# Editing an antibody Fv against the FAD-binding protein C1783.01

The site on C1783.01, an uncharacterized FAD-binding protein from Schizosaccharomyces pombe, mixes exposed nonpolar side chains with closely spaced acids and bases. A binder has to cover the former without burying the latter unpaired.

Target sequence: YGIFAAPILDVRVLTNPGAVKRTYNLCLDISKYPLLEGKDWKIGGSFGIMPPNSDAEVLHLAHLLKIPQHELYVTKVLRTNGGRWPTIWGEDKPRCLYTSLYHIFKWCSDFISKPPTKSLIRLLAEHTLNPVEKSVLLALSDFRQDESYCRICTQSCVTLPDILEAFPSCHPPVDHLISALPQLMPRWYSISNDPSLANKRLEMAFTVQEYHSPNGQSRTGICTGFLEDLALAFLKARHDGSLANKKFTVPMFRGVQQNPFAK

Starting Fv: VH: EVQLVQSGAEVKKPGESLRISCKGSGYTFTGYYMHWVRQAPGQGLEWMGGISPNSGGTGYNQKFKGRVTISADKSISTAYLQWSSLKASDTAMYYCARSYDLGYEQSWFDPWGQGTLVTVSS VL: AIQLTQSPSSLSASVGDRVTITCSATQSLSYMHWYLQKPGQSPQLLIYLGSDRASGVPDRFSGSGSGTDFTLKISRVEAEDVGVYYCMQSYRYPWTFGQGTKVEIK

The predicted pose of the binder on its target:
Amino acid sequence: YGIFAAPILDVRVLTNPGAVKRTYNLCLDISKYPLLEGKDWKIGGSFGIMPPNSDAEVLHLAHLLKIPQHELYVTKVLRTNGGRWPTIWGEDKPRCLYTSLYHIFKWCSDFISKPPTKSLIRLLAEHTLNPVEKSVLLALSDFRQDESYCRICTQSCVTLPDILEAFPSCHPPVDHLISALPQLMPRWYSISNDPSLANKRLEMAFTVQEYHSPNGQSRTGICTGFLEDLALAFLKARHDGSLANKKFTVPMFRGVQQNPFAK
Amino acid sequence: EVQLVQSGAEVKKPGESLRISCKGSGYTFTGYYMHWVRQAPGQGLEWMGGISPNSGGTGYNQKFKGRVTISADKSISTAYLQWSSLKASDTAMYYCARSYDLGYEQSWFDPWGQGTLVTVSS
Amino acid sequence: AIQLTQSPSSLSASVGDRVTITCSATQSLSYMHWYLQKPGQSPQLLIYLGSDRASGVPDRFSGSGSGTDFTLKISRVEAEDVGVYYCMQSYRYPWTFGQGTKVEIK
């Protein structure tokens, strides 16, 4: 299945007064979802959401990599599968993609939700001019010891942008960087209603995942943060009476899953 | 035309129970949160807690937890604030206020009830 | 809990004066909400979501700010603007108000 842009029909705030965590219910219009014969929506089934990185994070990364704004949006021809740009779902035939660095960072590369790998840090060290900065990056990537890497990168929730800020003499080639970055992966959610009984409407609930950066700033998970931003914008537009002038969609796809509780 | 109408002023003695009410009209009662805000004489505003009338879920400012109970009867569009045992320090003006259900940071009070003055004296 | 500190605590203005009230938060916020409590009345919404005026609020009232510092301005004060102004945050529970700014008209 391809990714479907499901319109948001309704948002309900599920968060009780005084709650520490924020929870929402989304109602999605799946009436135009392309179904394969014999595969329909089931209560208790799953579906995937493809969360993009925020524009703020993409523009910040581009700034740190010193990518000129005009070059960020230039359409390039990229070869997939067996080249530099494998597909998210393991597409096995090479094809040409007409895309930009913006689109790759927005939809394809995970530079936020996971700490950089030791191999990525070694690539960064190889392209770092300051000898002191280089030696620190080499120590972090050292396969003979994990203690510094675990403490600094994993336990402190360090991201690629955090490293690029801390090591200003690091100038990796962008195409090498993109090849080394993991792909953005879908996040999976359970269907909480029966869409066949609910006029092809899919309901789901989510709780915002919060964590803290190394300098103590609050950050949200990529998918639940993306969903919250949409939910807040929808609620504001409905309140302001501007809902008809705006389009709110969730990029999603159907999971194929038997109900494990068979009731 | 959205209105919150509160019950009348109360004069009570320490140790007595009290329930004051707030009736909403001109809107779908279960689509919004209802909150209680306290204003002690000559003092500022203090959020006490709130309720989702649809789910019955409540939350309290820790300062008032265990001192008051917030409830609602959605069949009559009415929220309640209740004490089991009043203290002289409970003398204050009490407002109900509706909040918009617009999520994180996007909540504010509109409208407010007219207030219920509660006087607790021996 | 997030503390909100208003400045000044009180002021006296003449009709036509410009009035500025500030609200400082102990944490960074996206939005501030503002209320006016006229003498003998319940509070009423003045500004929500930082800069949006409530229905019926004149355009002489404006809100601005971000981060930890927020401002309410009255461009030309009128006699009816007397009362206590409160800022409020809804970023984290418990929701909190500033201590209030009393505005008197000479």

All structures and binding outcomes here are model outputs rather than measurements. Numbering is sequential along each chain, and the parent is the best design so far.

Initially, heavy CDR3 lies against the target's helical Glu228, Leu232, Leu235 and His239. Heavy Tyr33 and light Tyr93 meet a target loop at Pro17.

## Round 1: heavy G31E, Y100H and S107N

Heavy Tyr100, in CDR3, rests against target His239, while heavy Gly31 (CDR1) and Ser107 (CDR3) have no stable contacts. The variant is predicted to bind better and becomes the parent. Heavy His100 keeps the contact with a smaller ring, and the other two positions remain free. The contacts do not explain the gain, and no single edit can take the credit.

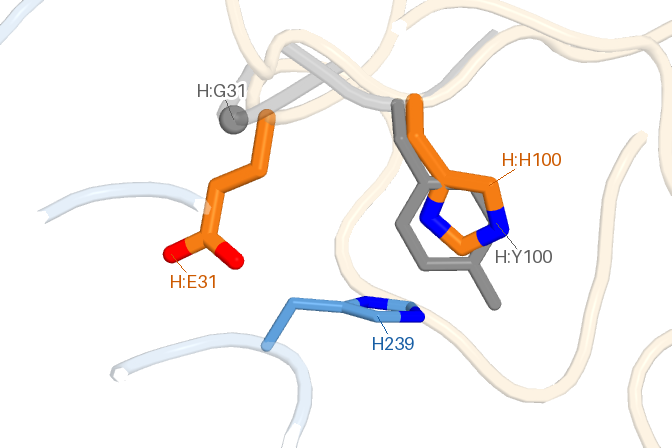
Heavy Y100H and G31E with target His239, showing old side chains in gray, new ones in orange and target residues in blue. Only one of the repeated predictions is pictured each time, with dashes for its possible hydrogen bonds; the description keeps to bonds found in a majority of the models.

## Round 2: heavy S52W and Y104Q

Heavy Ser52, in CDR2, grazes target Asn16 and Pro17. Heavy Tyr104, in CDR3, lies against target Arg22, Glu228 and Leu232, and its backbone hydrogen-bonds to Tyr24. As modeled, the pair appears to impair binding and is dropped.

Heavy Trp52 only brushes Pro17. Heavy Gln104 keeps the backbone bond and hydrogen-bonds to Arg22, but leaves Glu228 and Leu232. Light Tyr91 gains target Ser218, while the heavy chain loses links to target Thr15 and Val13 and its His100 contact with His239. Removing the broad ring may loosen the fit, although the tryptophan could also contribute.

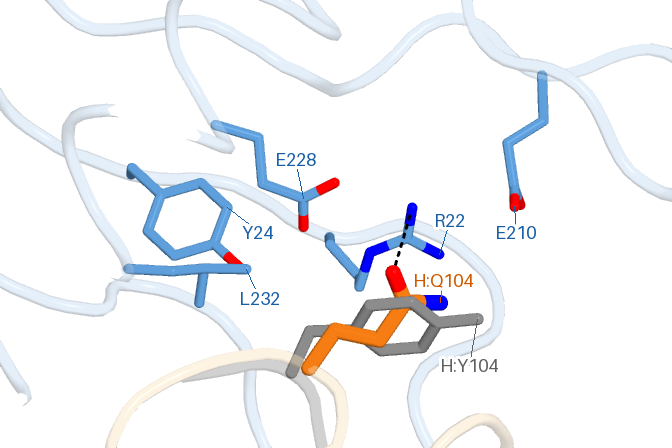
Heavy Y104Q with target Arg22, Tyr24, Glu210, Glu228 and Leu232.

## Round 3: heavy Y104R and N107Q, light R92Q

Heavy Tyr104 is replaced again, along with the noncontacting heavy Asn107. Light Arg92, in CDR3, forms a salt bridge with target Glu210 but sits near the like-charged Arg22. Carrying these edits, the binder is expected to bind like the parent, which stays.

Heavy Arg104 now pairs with Glu210 and lies against Arg22, while light Gln92 has no lasting contact. One arginine effectively replaces the other, which may explain the even result.

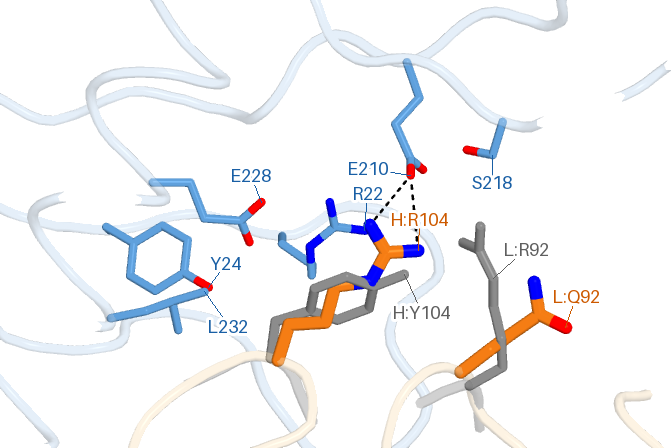
Heavy Y104R and light R92Q with target Arg22, Glu210, Glu228 and Leu232.

## Round 4: heavy S99T and Y104R, light R92Q

The same edits to heavy Tyr104 and light Arg92, both neighbors of target Arg22, accompany one at heavy Ser99, a CDR3 residue without stable contacts. Prediction places the variant far below the parent, and it is discarded.

No reliable pose emerges, so new contacts cannot be read. Branched threonine might disturb the loop, but this variant also differs from round 3 at heavy position 107.

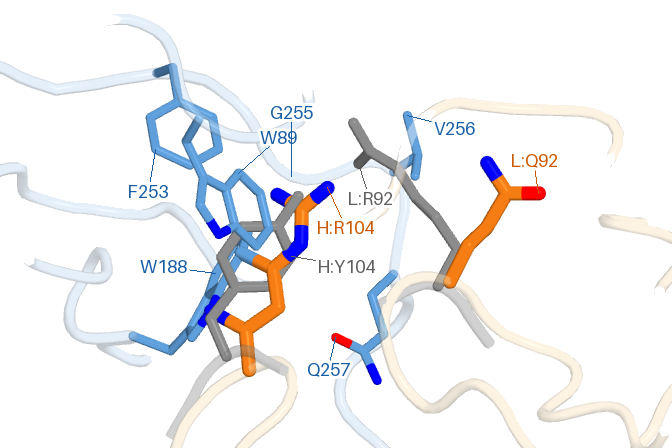
Heavy Y104R and light R92Q, with the parent overlaid on the new pose, near target Trp89, Trp188 and Phe253.

## Round 5: heavy D101W, light Y93E

In the two CDR3 loops, heavy Asp101 touches target Val13 and light Tyr93 covers target Pro17 and Gly18. The variant is predicted to bind far worse, and the parent stays. Its placement is uncertain. Tryptophan may be too bulky, or glutamate a poor substitute for a ring against proline.

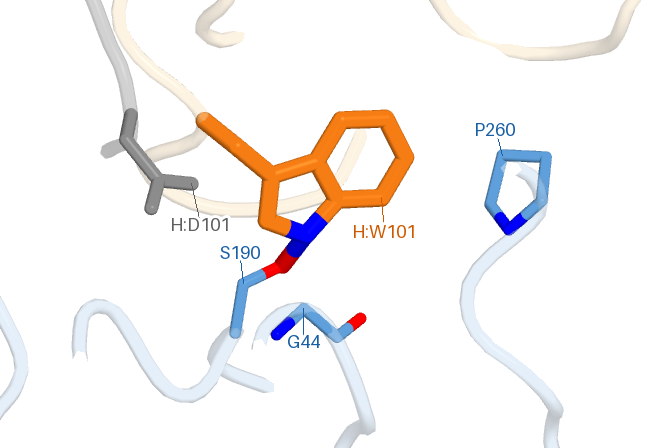
Heavy D101W, with the parent overlaid on the new pose, near target Gly44, Ser190 and Pro260.

## Round 6: heavy N107S, light S90H

Neither heavy Asn107 nor light Ser90, both in CDR3 loops, holds a target contact. The modeled pair appears to enhance binding slightly and is carried forward.

The new residues also stay off the target. Heavy His35 now meets target Pro17, while heavy His100 and Asp101 release target His239 and Val13. Any benefit is probably indirect, through loop positioning.

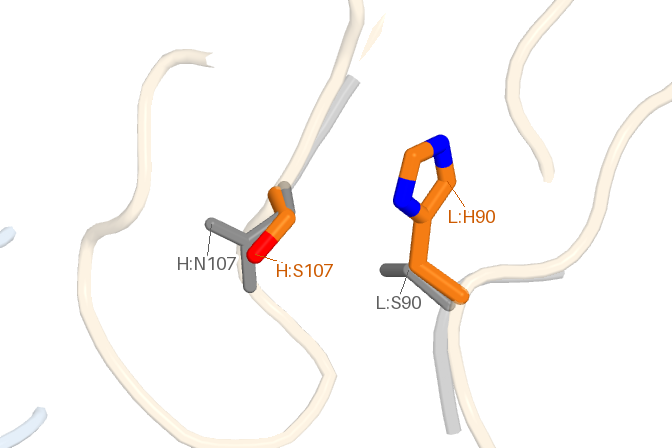
Heavy N107S and light S90H, with no target residue near enough to draw.

## Round 7: heavy Y104R and S107N, light R92Q

Heavy Tyr104 spans target Arg22, Glu228 and Leu232, light Arg92 pairs with target Glu210, and heavy Ser107 is free. With these edits, the binder is expected to bind far worse than the parent, which is retained.

The pose is too uncertain to explain the loss. Unlike round 3, this variant has heavy Asn107 and light His90, suggesting that the arginine exchange depends on its surroundings.

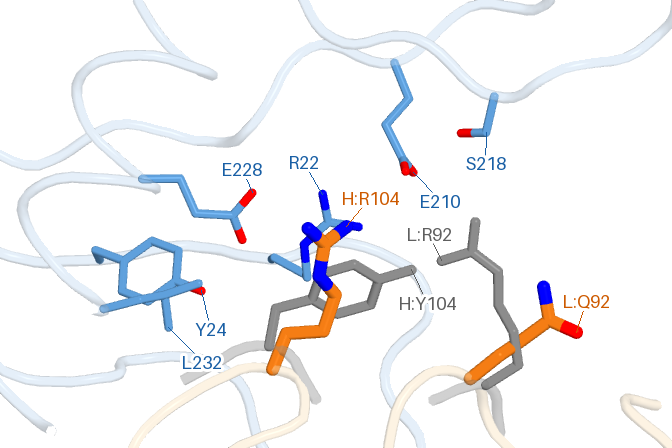
Heavy Y104R and light R92Q with target Arg22, Tyr24, Glu210 and Glu228.

## Round 8: heavy M34I, light D52N and H90S

Light Asp52, in CDR2, forms a salt bridge with target Lys236 near the like-charged Asp240. Heavy Met34 (CDR1) and light His90 lack stable contacts. Computation puts the variant far below the parent, and the edits are dropped.

No dependable pose results. Neutralizing the lysine's partner is one plausible cause, and altered packing beneath heavy CDR1 is another.

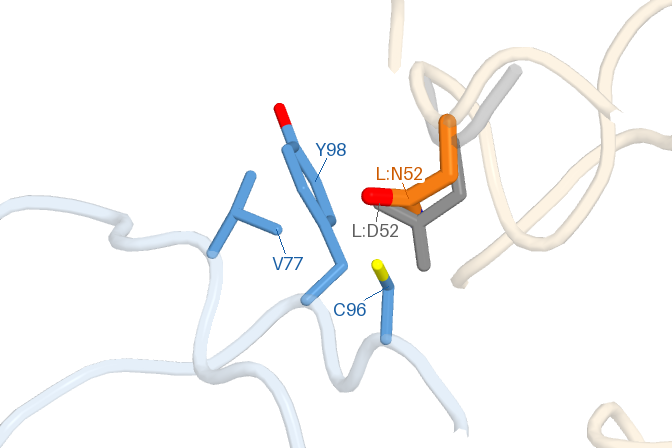
Light D52N, with the parent overlaid on the new pose, near target Val77, Cys96 and Tyr98.

## Round 9: heavy Y104R and S107N, light Q27R, H90S and R92Y

Heavy Tyr104 still lies across target Arg22, Glu228 and Leu232, and light Arg92 pairs with Glu210. Heavy Ser107, light Gln27 (CDR1) and light His90 are unengaged. The variant is predicted to bind better and becomes the parent.

Heavy Arg104 preserves the tyrosine's packing and backbone bond and adds a salt bridge to Glu228, despite nearby Arg22. Light Tyr92 rests on Glu210 and hydrogen-bonds to it, and light Arg27 grazes target Ser218. Heavy Asp101 regains Val13 as heavy His35 leaves Pro17. Arginine plausibly suits this spot by combining a nonpolar stem with a charged tip, but the five edits share the result.

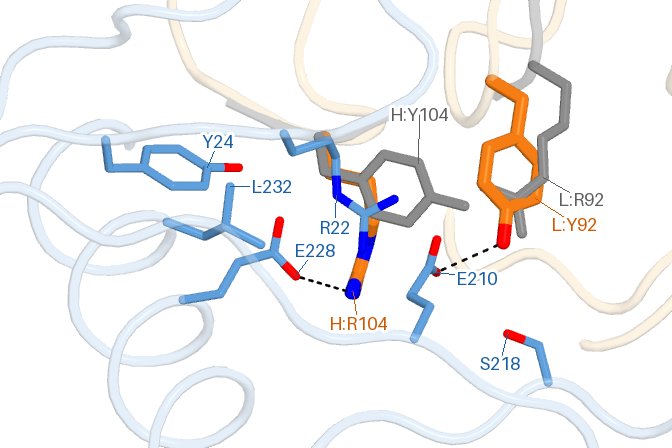
Heavy Y104R and light R92Y with target Arg22, Glu210, Glu228 and Leu232.

## Round 10: light R27Q

Light Arg27 only skims target Ser218. The modeled reversion appears to leave binding unaffected and is not kept. Light Gln27 has no stable contact, while heavy Ser55 gains a hydrogen bond to target Asn16 and heavy Asp101 loses Val13. This peripheral arginine probably contributes little.

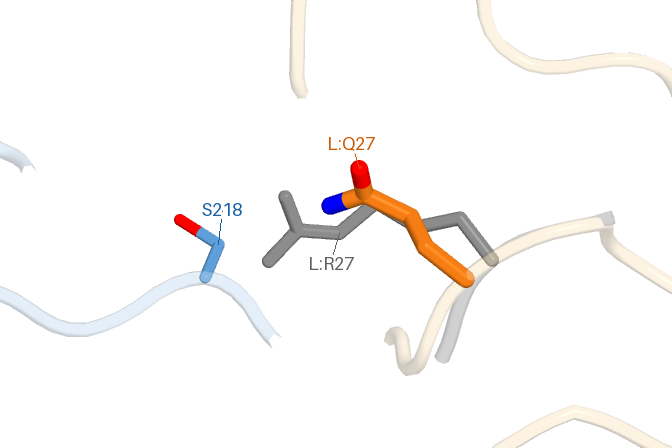
Light R27Q with target Ser218.

## Round 11: heavy E31K, light R27Q and Y92Q

Heavy Glu31 is free, light Arg27 skims target Ser218, and light Tyr92 bonds to target Glu210. Carrying all three edits, the binder is expected to match the parent, which stays.

Heavy Lys31 and light Gln92 hold no contacts, and light Gln27 brushes target Gln217 and Ser218. Heavy Arg104 adds a salt bridge to target Asp229, and the light Ser28 backbone bonds to Gln217. These gains may offset the lost Glu210 contact, or that contact may matter little.

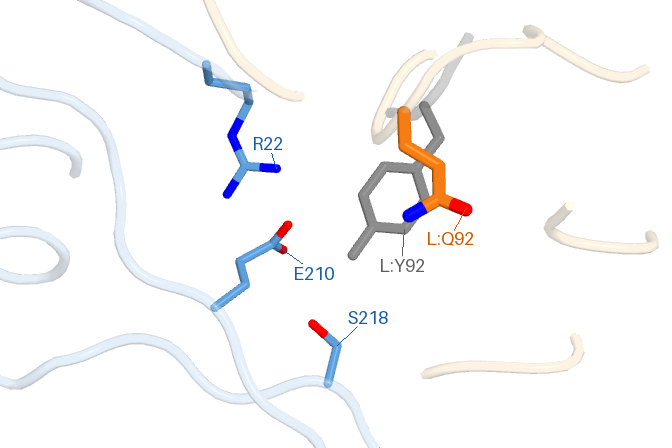
Light Y92Q with target Arg22, Glu210 and Ser218.

## Round 12: heavy D101N

Heavy Asp101 sets an acid against nonpolar target Val13. Prediction places D101N level with the parent, and it is not adopted. The amide keeps the packing and hydrogen-bonds to the Val13 backbone. Heavy Ser55 reaches target Asn16 and light Tyr48 meets His239, but light Asp52 approaches target Asp240, possibly at some electrostatic cost.

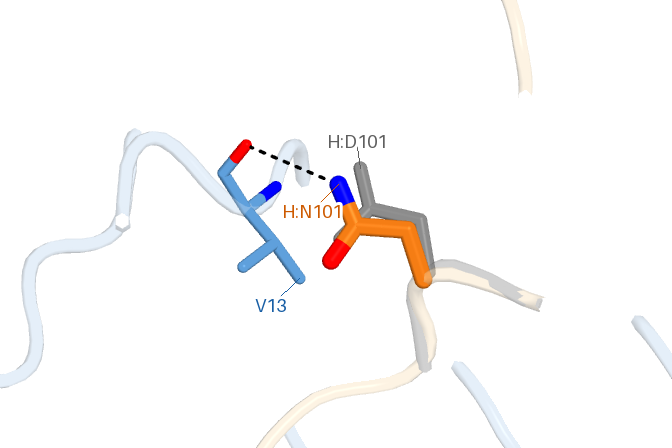
Heavy D101N with target Val13.

## Round 13: heavy D101Q, light Y92Q

Heavy Asp101 touches target Val13, and light Tyr92 engages target Glu210. The variant is predicted to bind about equally, so the parent stays. Heavy Gln101 still meets Val13, and light Gln92 lets go of Glu210, again suggesting that this contact is dispensable.

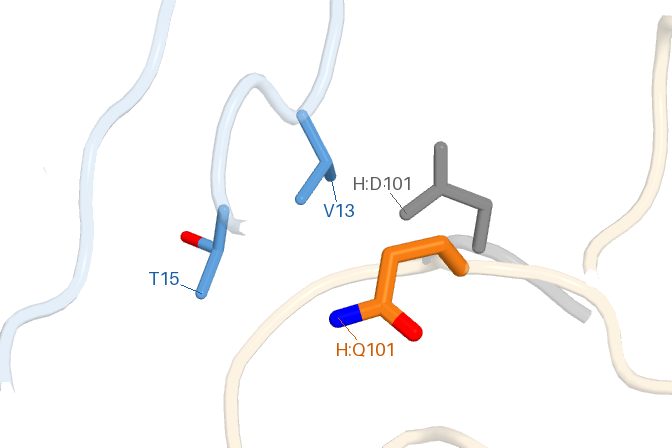
Heavy D101Q with target Val13 and Thr15.

## Round 14: heavy D101N, light Y92Q

The same residues change: heavy Asp101, against target Val13, and light Tyr92, against target Glu210. As modeled, the pair appears to enhance binding and is kept.

Heavy Asn101 rests on Val13, and light Gln92 has no stable contact. Only a methylene separates this variant from round 13, so the shorter amide seems to fit better. Because D101N alone is level with the parent, its benefit appears to depend on light Gln92, for reasons the contacts do not reveal.

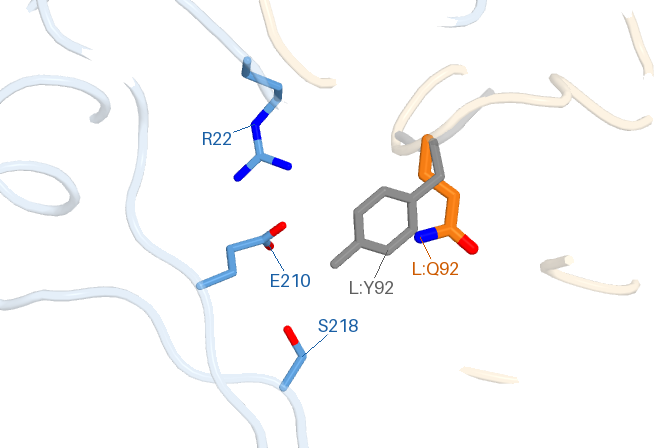
Light Y92Q with target Arg22, Glu210 and Ser218.

## The accumulated edits

The round 14 design is the best overall, with a confidently modeled interface and far better predicted binding than the start. It carries heavy G31E, Y100H, D101N, Y104R and S107N, with light Q27R and R92Q.

Final Fv: VH: EVQLVQSGAEVKKPGESLRISCKGSGYTFTEYYMHWVRQAPGQGLEWMGGISPNSGGTGYNQKFKGRVTISADKSISTAYLQWSSLKASDTAMYYCARSHNLGREQNWFDPWGQGTLVTVSS VL: AIQLTQSPSSLSASVGDRVTITCSATRSLSYMHWYLQKPGQSPQLLIYLGSDRASGVPDRFSGSGSGTDFTLKISRVEAEDVGVYYCMQSYQYPWTFGQGTKVEIK

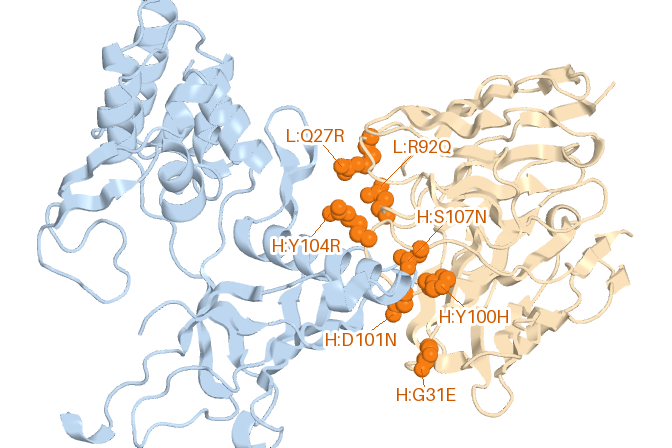
The final complex, with the target pale blue, the binder pale orange and side chains that differ from the start as orange spheres.

## What the target wants from a binder

The predictions favor an interface carried by heavy CDR3. Heavy position 104 suits a long or broad side chain spanning target Arg22, Glu228 and Leu232, with arginine also able to pair with Glu228. Heavy position 101 suits a small amide against target Val13, together with glutamine at light 92. Nonpolar heavy Leu102 and Trp108 cover the target's Leu235 and His239 patch, and heavy Gln106 bonds to the Leu232 backbone. Aromatic heavy Tyr33 and light Tyr93 flank target Pro17, and light Leu49 meets Lys236, although none of these retained residues is tested alone.

The predictions disfavor combinations that put glutamine at heavy 104, pair a bulky heavy 101 with an acidic light 93, neutralize light Asp52, or add beta-branching at heavy 34 or 99. Each warning rests on grouped edits. Heavy Arg104 with light Gln92 appears in both the best design and some of the poorest, so the pair is favored only with compatible neighbors, such as the final design's heavy Ser99 and Asn101 and light Ser90.